# Shaping a nanobody interface with Gar1

The target is the H/ACA RNA-protein complex protein Gar1 from a Candidatus Helarchaeota archaeon.

Target sequence: MRRINKVLHVSNQKHLIVRVAPNQINVLKIGQTVVTENLTKLGRIFDIFGPVNHPFVSIKLNPDIMGAENLVGEMIYSFEEKKSKKRKRNS

Starting nanobody: QVQLQESGGGLVQAGGSLRLSCAASAANFDDLLMGWYRQAPGKERAAAAAALDSDNYMAADSVKGRFTISRDNAKNTVYLQMNSLKPEDTAVYYCAALDLLSGNLKYWGQGTQVTVSS

Computed backbone of the complex, before any changes:
Amino acid sequence: MRRINKVLHVSNQKHLIVRVAPNQINVLKIGQTVVTENLTKLGRIFDIFGPVNHPFVSIKLNPDIMGAENLVGEMIYSFEEKKSKKRKRNS
Amino acid sequence: QVQLQESGGGLVQAGGSLRLSCAASAANFDDLLMGWYRQAPGKERAAAAAALDSDNYMAADSVKGRFTISRDNAKNTVYLQMNSLKPEDTAVYYCAALDLLSGNLKYWGQGTQVTVSS
Repeated sequence: MRRINKVLHVSNQKHLIVRVAPNQINVLKIGQTVVTENLTKLGRIFDIFGPVNHPFVSIKLNPDIMGAENLVGEMIYSFEEKKSKKRKRNS
Repeated sequence: QVQLQESGGGLVQAGGSLRLSCAASAANFDDLLMGWYRQAPGKERAAAAAALDSDNYMAADSVKGRFTISRDNAKNTVYLQMNSLKPEDTAVYYCAALDLLSGNLKYWGQGTQVTVSS
């Protein structure tokens, strides 16, 4: 799991906008799951954008997340999910 | 359903070490994000560490470098190795299981007390 940064603001489309360091670009990937410091699932990385020396990440929030503005200033983390392989639980 | 039972808490001197264990009863243990939370007196419950697997884990900044989470999926067990303990680590430690594939479902153990004396 990788520390991203504190949430900078929330877009009108319920995306979290976060400034990241240039050295994080290669390890952050679109589709990675995003959680709060208290491990509440928020959504997924939607886009990585902006200048190479001042990059940003957007996170598309799951529809069930309420009060998104309360997330401003919260530390968030990303990880690559191990895809739950249905063959392990196929019955 | 997921049932969790913590063990290994107790009294330890500052600078000491302690290892917590959490035994889980879960058919889908391998798919769960397993975590350790703690609640100090007068504070809110906060995550200390979490692991999806041996390569996907985190520790809170307050314990980074001192606490190590590991899991043994064959035994449905997660561990918290706590080194260089400080009095501020005194808390009830809770095991938690989060099913991130189905949403933000959390299952909690009953907690185990850790007390670090100066």

The site centres on Gar1's Asn38, Leu39, Thr40 and Lys41, together with residues from Tyr77 to Lys82 and the N-terminal Met1 and Arg3. The nanobody's framework hydrogen-bonds to Asn38 and forms a salt bridge with Arg3. Its CDR2 loop lies against Met1, Tyr77 and Phe79, while its CDR3 loop follows Leu39 through Lys41.

Residues are numbered sequentially along each chain, without an antibody numbering scheme. All structures and binding outcomes here come from prediction rather than measurement. Each trial edits the current lead, the best design so far, which at first is the starting nanobody.

## CDR3 and the neighbouring loops

Trial 1. What happens when the nanobody takes Tyr57→Met in CDR2 and Leu100→Glu in CDR3?

Result: The pair is predicted to destabilize the complex strongly and is dropped. Tyr57 only grazes Gar1's Met1, whereas Leu100 rests against Gar1's Phe79. A carboxylate probably suits that ring poorly, but the variant has no reliable pose and neither edit is tested alone.

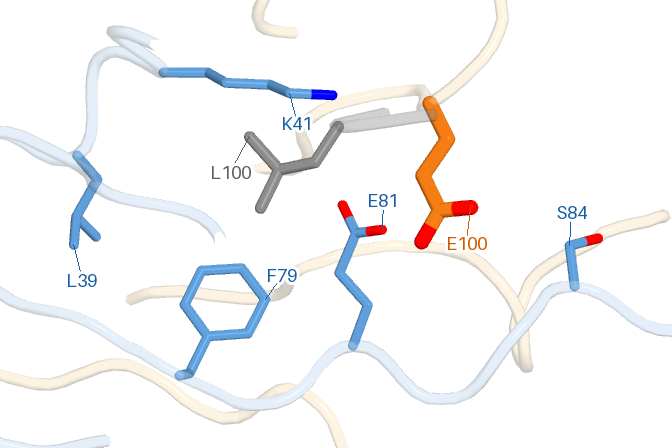
Leu100→Glu overlaid on the lead's pose near Gar1's Lys41, Phe79 and Glu81, with the old side chain gray, the new one orange and target residues blue. In every panel, a dashed line is a polar contact in that particular model; the text goes by what most predictions agree on, which may be fewer bonds.

Trial 2. How do the CDR3 edits Leu98→Met and Asn104→Gln fare?

Result: The calculation disfavors them, so the lead stands. Leu98 contacts Gar1's Leu39, while Asn104 sits against Gar1's Thr40 and hydrogen-bonds to the Lys41 backbone. Both replacements keep similar chemistry but are longer, which may upset a close fit. Their own contacts are uncertain.

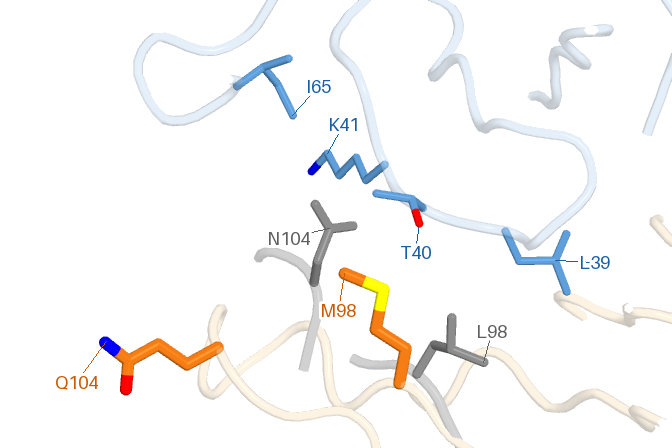
Leu98→Met and Asn104→Gln overlaid on the lead's pose beside Gar1's Leu39, Thr40 and Lys41.

Trial 3. What follows from Asp55→Asn and Met58→Phe in CDR2?

Result: Predicted stability is about the same, and neither edit is kept. Asn55 gains a backbone hydrogen bond with Gar1's Met1. Phe58 retains methionine's contacts with Gar1's Met1 and Tyr77 and adds Glu37. Lost framework contacts with the target's Asn38 and Leu39 may offset the gains.

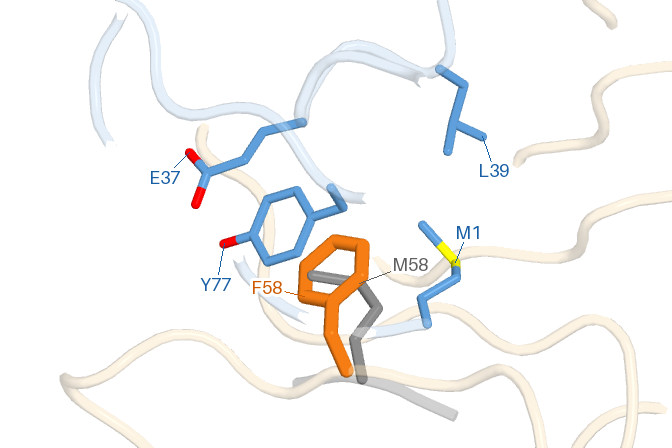
Met58→Phe among Gar1's Met1, Glu37, Leu39 and Tyr77.

Trial 4. What if Leu100→Glu is paired with Asn104→Trp?

Result: This combination is strongly disfavored by the calculation and discarded. Both original residues hydrogen-bond to Gar1's Lys41. Adding charge at one and bulk at the other plausibly disturbs that arrangement, though no dependable pose shows how.

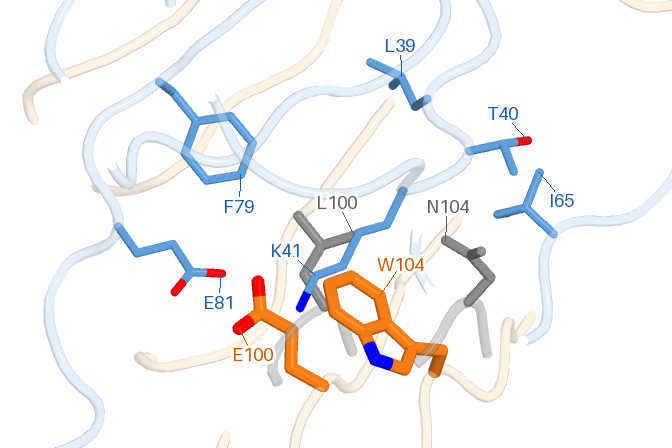
Leu100→Glu and Asn104→Trp overlaid on the lead's pose near Gar1's Thr40, Lys41 and Phe79.

Trial 5. What does Leu33→Phe do in CDR1?

Result: It is predicted to destabilize the complex greatly, so leucine stays. Leu33 only brushes Gar1's Met1, which hardly explains so large an effect. The ring may lack room, but the variant cannot be placed with confidence.

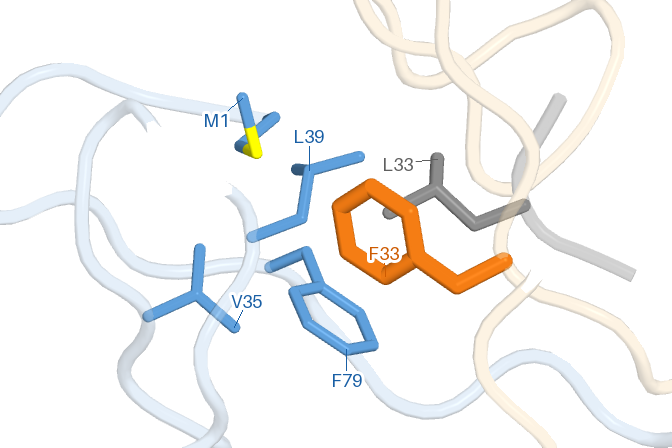
Leu33→Phe with Gar1's Met1, Val35, Leu39 and Phe79.

Trial 6. How does the complex respond to Leu105→Lys and Lys106→Asn in CDR3?

Result: The edits are predicted to destabilize it and are set aside. Leu105 has no consistent target contact, and Lys106 merely skims Gar1's Asn38 through Thr40. These contacts do not explain the loss, and the variant's pose is uncertain.

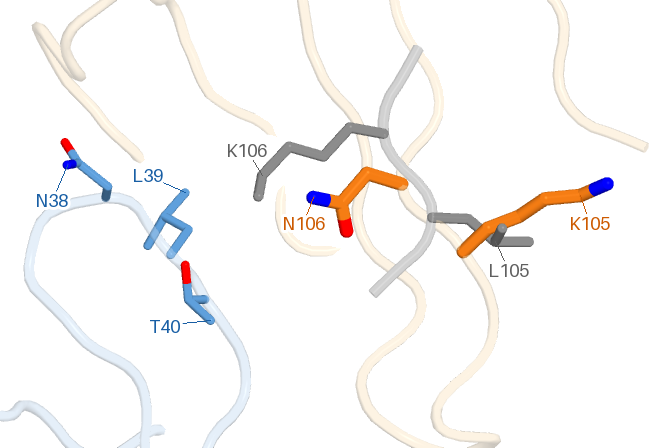
Leu105→Lys and Lys106→Asn with Gar1's Asn38, Leu39 and Thr40.

Trial 7. What is the effect of Asn104→Asp alone?

Result: The calculation disfavors it, and Asn104 remains. Aspartate is nearly the same size, but it is charged and lacks the amide group that can donate a hydrogen bond. No reliable pose emerges, yet losing the bond to Gar1's Lys41 backbone is a reasonable explanation.

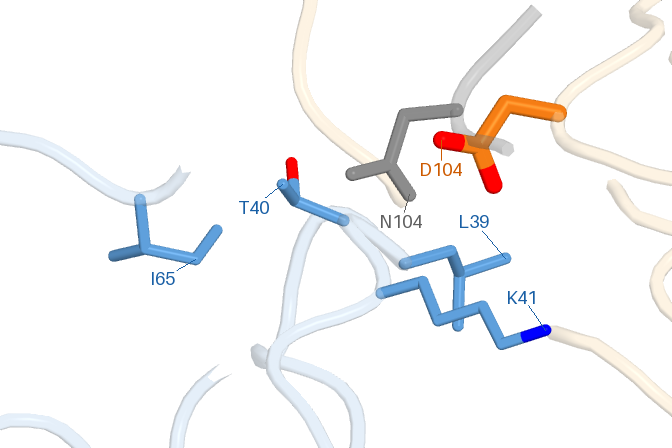
Asn104→Asp beside Gar1's Thr40, Lys41 and Ile65.

## Around Gar1's Met1, Tyr77 and Lys41

Trial 8. What comes of combining Tyr57→Thr with Met58→Phe in CDR2?

Result: The pair is predicted to stabilize the complex, and both edits enter the current lead. Position 57 grazes Gar1's Met1 before and after. Phe58 contacts Gar1's Leu39 as well as Met1 and Tyr77, a largely nonpolar patch suited to a broad ring. Elsewhere, the nanobody's Leu33 settles against Met1 and its Tyr37 loses contact with Leu39. Phe58 brings no net gain with a different partner in trial 3, so the credit belongs to the pair.

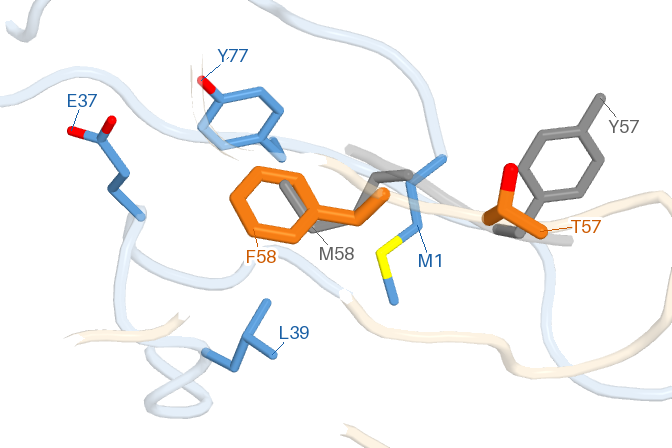
Tyr57→Thr and Met58→Phe with Gar1's Met1, Glu37, Leu39 and Tyr77.

Trial 9. How does Asn104→Tyr fare in CDR3?

Result: It is strongly disfavored by the calculation and is not kept. A large ring replaces the small amide against Gar1's Thr40 and Lys41, leaving no trustworthy pose. Together with the aspartate result, this suggests that both size and hydrogen bonding matter here.

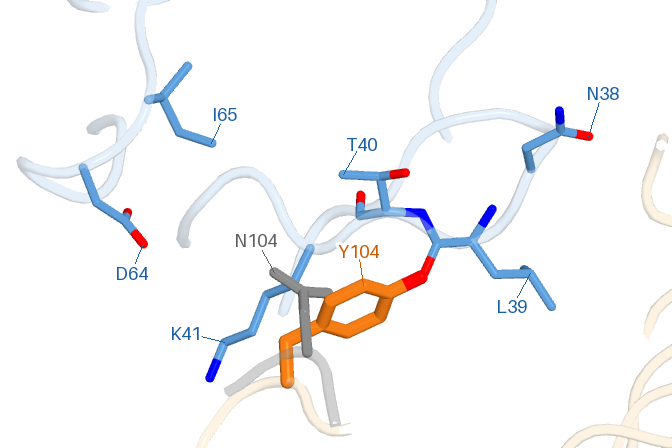
Asn104→Tyr near Gar1's Thr40, Lys41, Asp64 and Ile65.

Trial 10. What do Asp31→Glu in CDR1 and Phe58→Asp in CDR2 do?

Result: A large destabilization is predicted, and the lead is unchanged. Asp31 forms a salt bridge with Gar1's Lys82, which glutamate could in principle preserve. Placing a small acid against Gar1's Met1, Leu39 and Tyr77 seems more disruptive, but the edits are not separated and the new pose is unreliable.

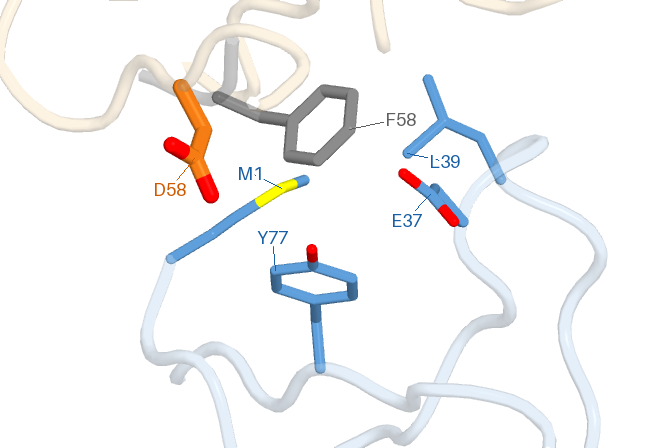
Phe58→Asp overlaid on the lead's pose among Gar1's Met1, Glu37, Leu39 and Tyr77.

Trial 11. What about Asp30→Glu in CDR1?

Result: The calculation is essentially indifferent, so Asp30 stays. The charge is conserved, and neither side chain makes lasting contact with Gar1.

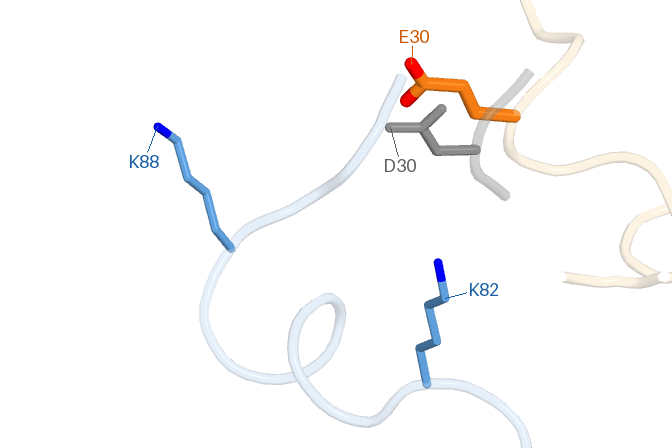
Asp30→Glu with Gar1's Lys82 and Lys88.

Trial 12. What happens with Asn56→Phe in CDR2?

Result: The edit is predicted to destabilize the complex severely and is dropped. Asn56 lightly touches Gar1's Met1 and Phe79. Those nonpolar neighbours might seem to invite a ring, but it may be too bulky for the space. The variant's placement is too uncertain to tell.

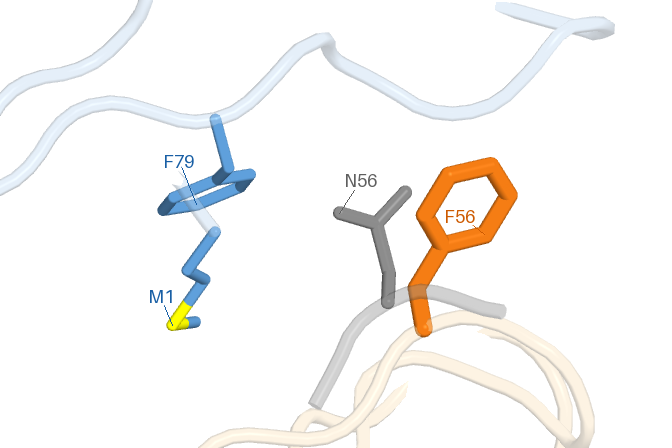
Asn56→Phe overlaid on the lead's pose beside Gar1's Met1 and Phe79.

Trial 13. How does Phe58→Leu compare with the current lead?

Result: The calculation strongly disfavors it, so Phe58 is retained. Leucine is also hydrophobic, yet it gives no dependable pose. Both methionine and phenylalanine contact Gar1's Met1 and Tyr77, suggesting that the shorter, branched leucine lacks the necessary reach or shape.

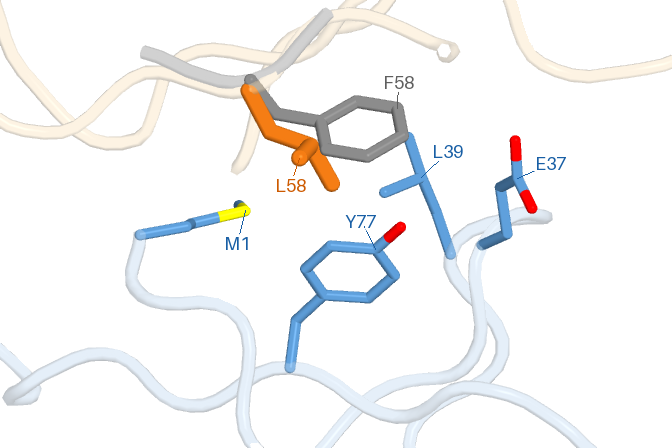
Phe58→Leu among Gar1's Met1, Glu37, Leu39 and Tyr77.

## The rim and the surface around Gar1's Phe79

Trial 14. What follows from Leu32→Tyr in CDR1 and Leu101→Arg in CDR3?

Result: The pair is favored by the calculation and joins the current lead. Neither position holds a steady target contact before or after, although the nanobody's Asp53 now rests against Gar1's Lys82. The contacts leave the gain largely unexplained, and neither edit can be credited alone.

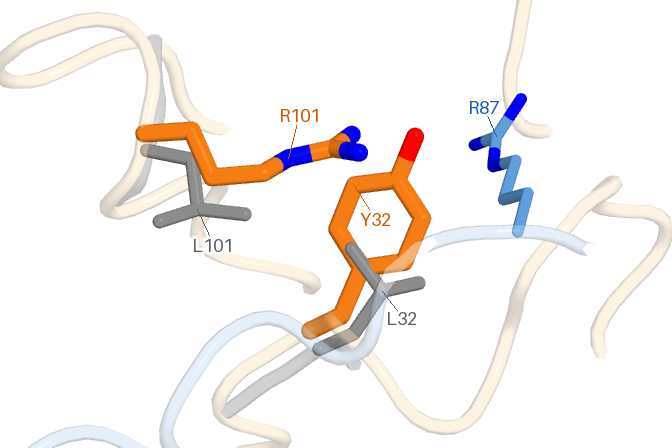
Leu32→Tyr and Leu101→Arg with Gar1's Arg87.

Trial 15. What is the effect of Leu52→Tyr in CDR2?

Result: It is predicted to stabilize the complex and is carried forward. In the preceding lead, Leu52 contacts only Gar1's Phe79. Tyrosine keeps that contact, extends along Glu81 and Lys82, and hydrogen-bonds to the Lys82 backbone. A ring with a polar tip appears to suit this boundary between nonpolar and charged surface. The nanobody's Ala50, Asn56 and Leu100 also gain contacts.

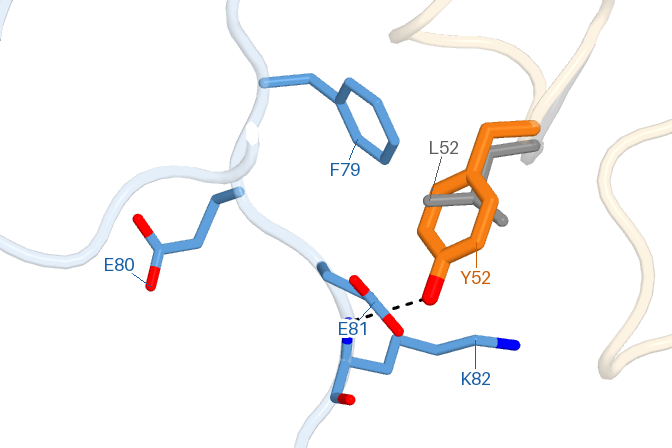
Leu52→Tyr beside Gar1's Phe79, Glu80, Glu81 and Lys82.

Trial 16. What does Gly103→Asn do in CDR3?

Result: Predicted stability hardly moves, and glycine stays. Gly103 skims Gar1's Lys41 and Asp64, while asparagine hydrogen-bonds to Gar1's Asn62. That bond may do little more than replace one with water.

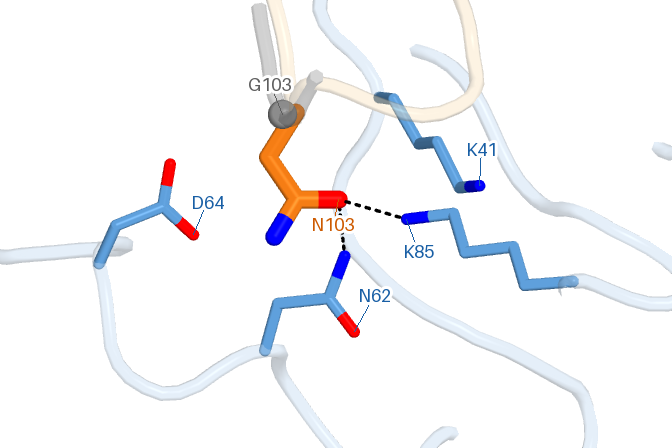
Gly103→Asn near Gar1's Lys41, Asn62 and Asp64.

Trial 17. How does Leu100→Arg fare in CDR3?

Result: It is heavily disfavored by the calculation and discarded. Leu100 lies against Gar1's Lys41, Phe79 and Glu81, with its backbone hydrogen-bonded to Lys41. Arginine could conceivably pair with Glu81, but no reliable pose results. Both Glu100 variants also lose, suggesting that this position prefers a nonpolar side chain to either charge.

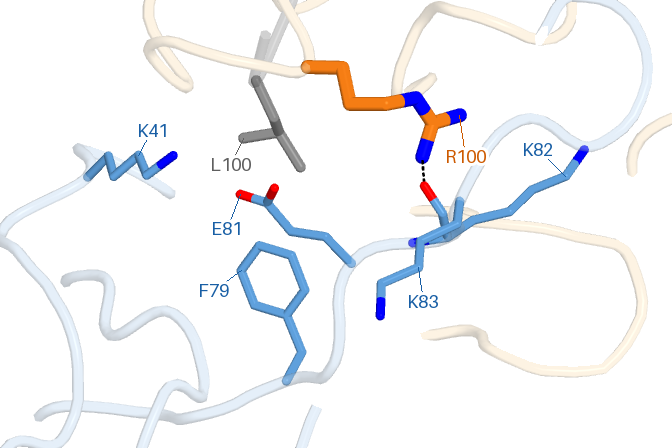
Leu100→Arg with Gar1's Lys41, Phe79, Glu81 and Lys82.

Trial 18. What comes of Asn56→Glu in CDR2?

Result: The calculation rates it about even, so the lead stands. Glutamate preserves asparagine's contact with Gar1's Phe79 and adds a hydrogen bond to the Met1 backbone. This position seems to tolerate a flexible polar side chain better than a phenyl ring.

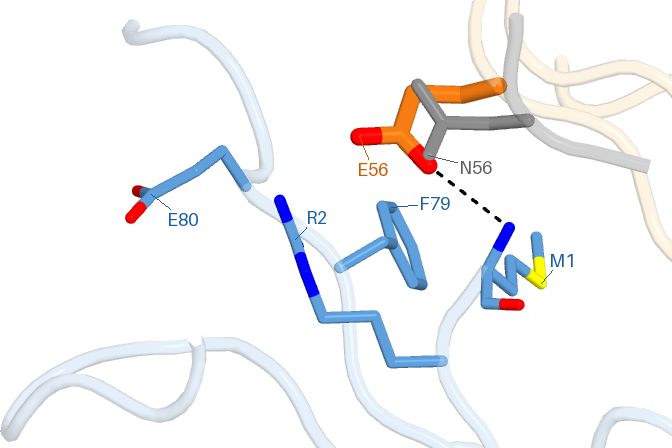
Asn56→Glu near Gar1's Met1, Arg2 and Phe79.

## The whole interface

The best design carries Leu32→Tyr, Leu52→Tyr, Tyr57→Thr, Met58→Phe and Leu101→Arg. The calculation strongly favors it over the starting nanobody and models its interface with confidence.

Final sequence: QVQLQESGGGLVQAGGSLRLSCAASAANFDDYLMGWYRQAPGKERAAAAAAYDSDNTFAADSVKGRFTISRDNAKNTVYLQMNSLKPEDTAVYYCAALDLRSGNLKYWGQGTQVTVSS

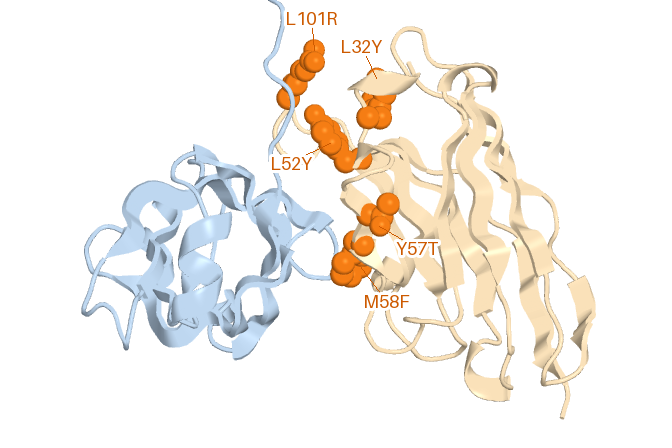
The final complex, with Gar1 pale blue, the nanobody pale orange and side chains that differ from the start as orange spheres.

The predictions favor a binder that surrounds Gar1's Leu39 with largely nonpolar side chains, here Tyr37, Ala47, Ala50, Phe58 and Leu98. The framework adds polar anchors, with Tyr37 and the Ala47 backbone hydrogen-bonding to Gar1's Asn38, and Asp61 pairing with Gar1's Arg3.

In the loops, they favor a far-reaching hydrophobe such as phenylalanine at 58, against Gar1's Tyr77, and tyrosine at 52, spanning Gar1's Phe79 and the Lys82 backbone. Leucine suits position 100, against Gar1's Phe79. Position 104 does best with asparagine's small neutral amide, which in the final model hydrogen-bonds to Gar1's Lys41 backbone and Asp64.

The predictions argue against charge at nanobody position 100, an acid or large ring at 104, shorter side chains at 58, and phenylalanine at 33 or 56. Extra hydrogen bonds from positions 56 or 103 are tolerated but bring no clear predicted gain.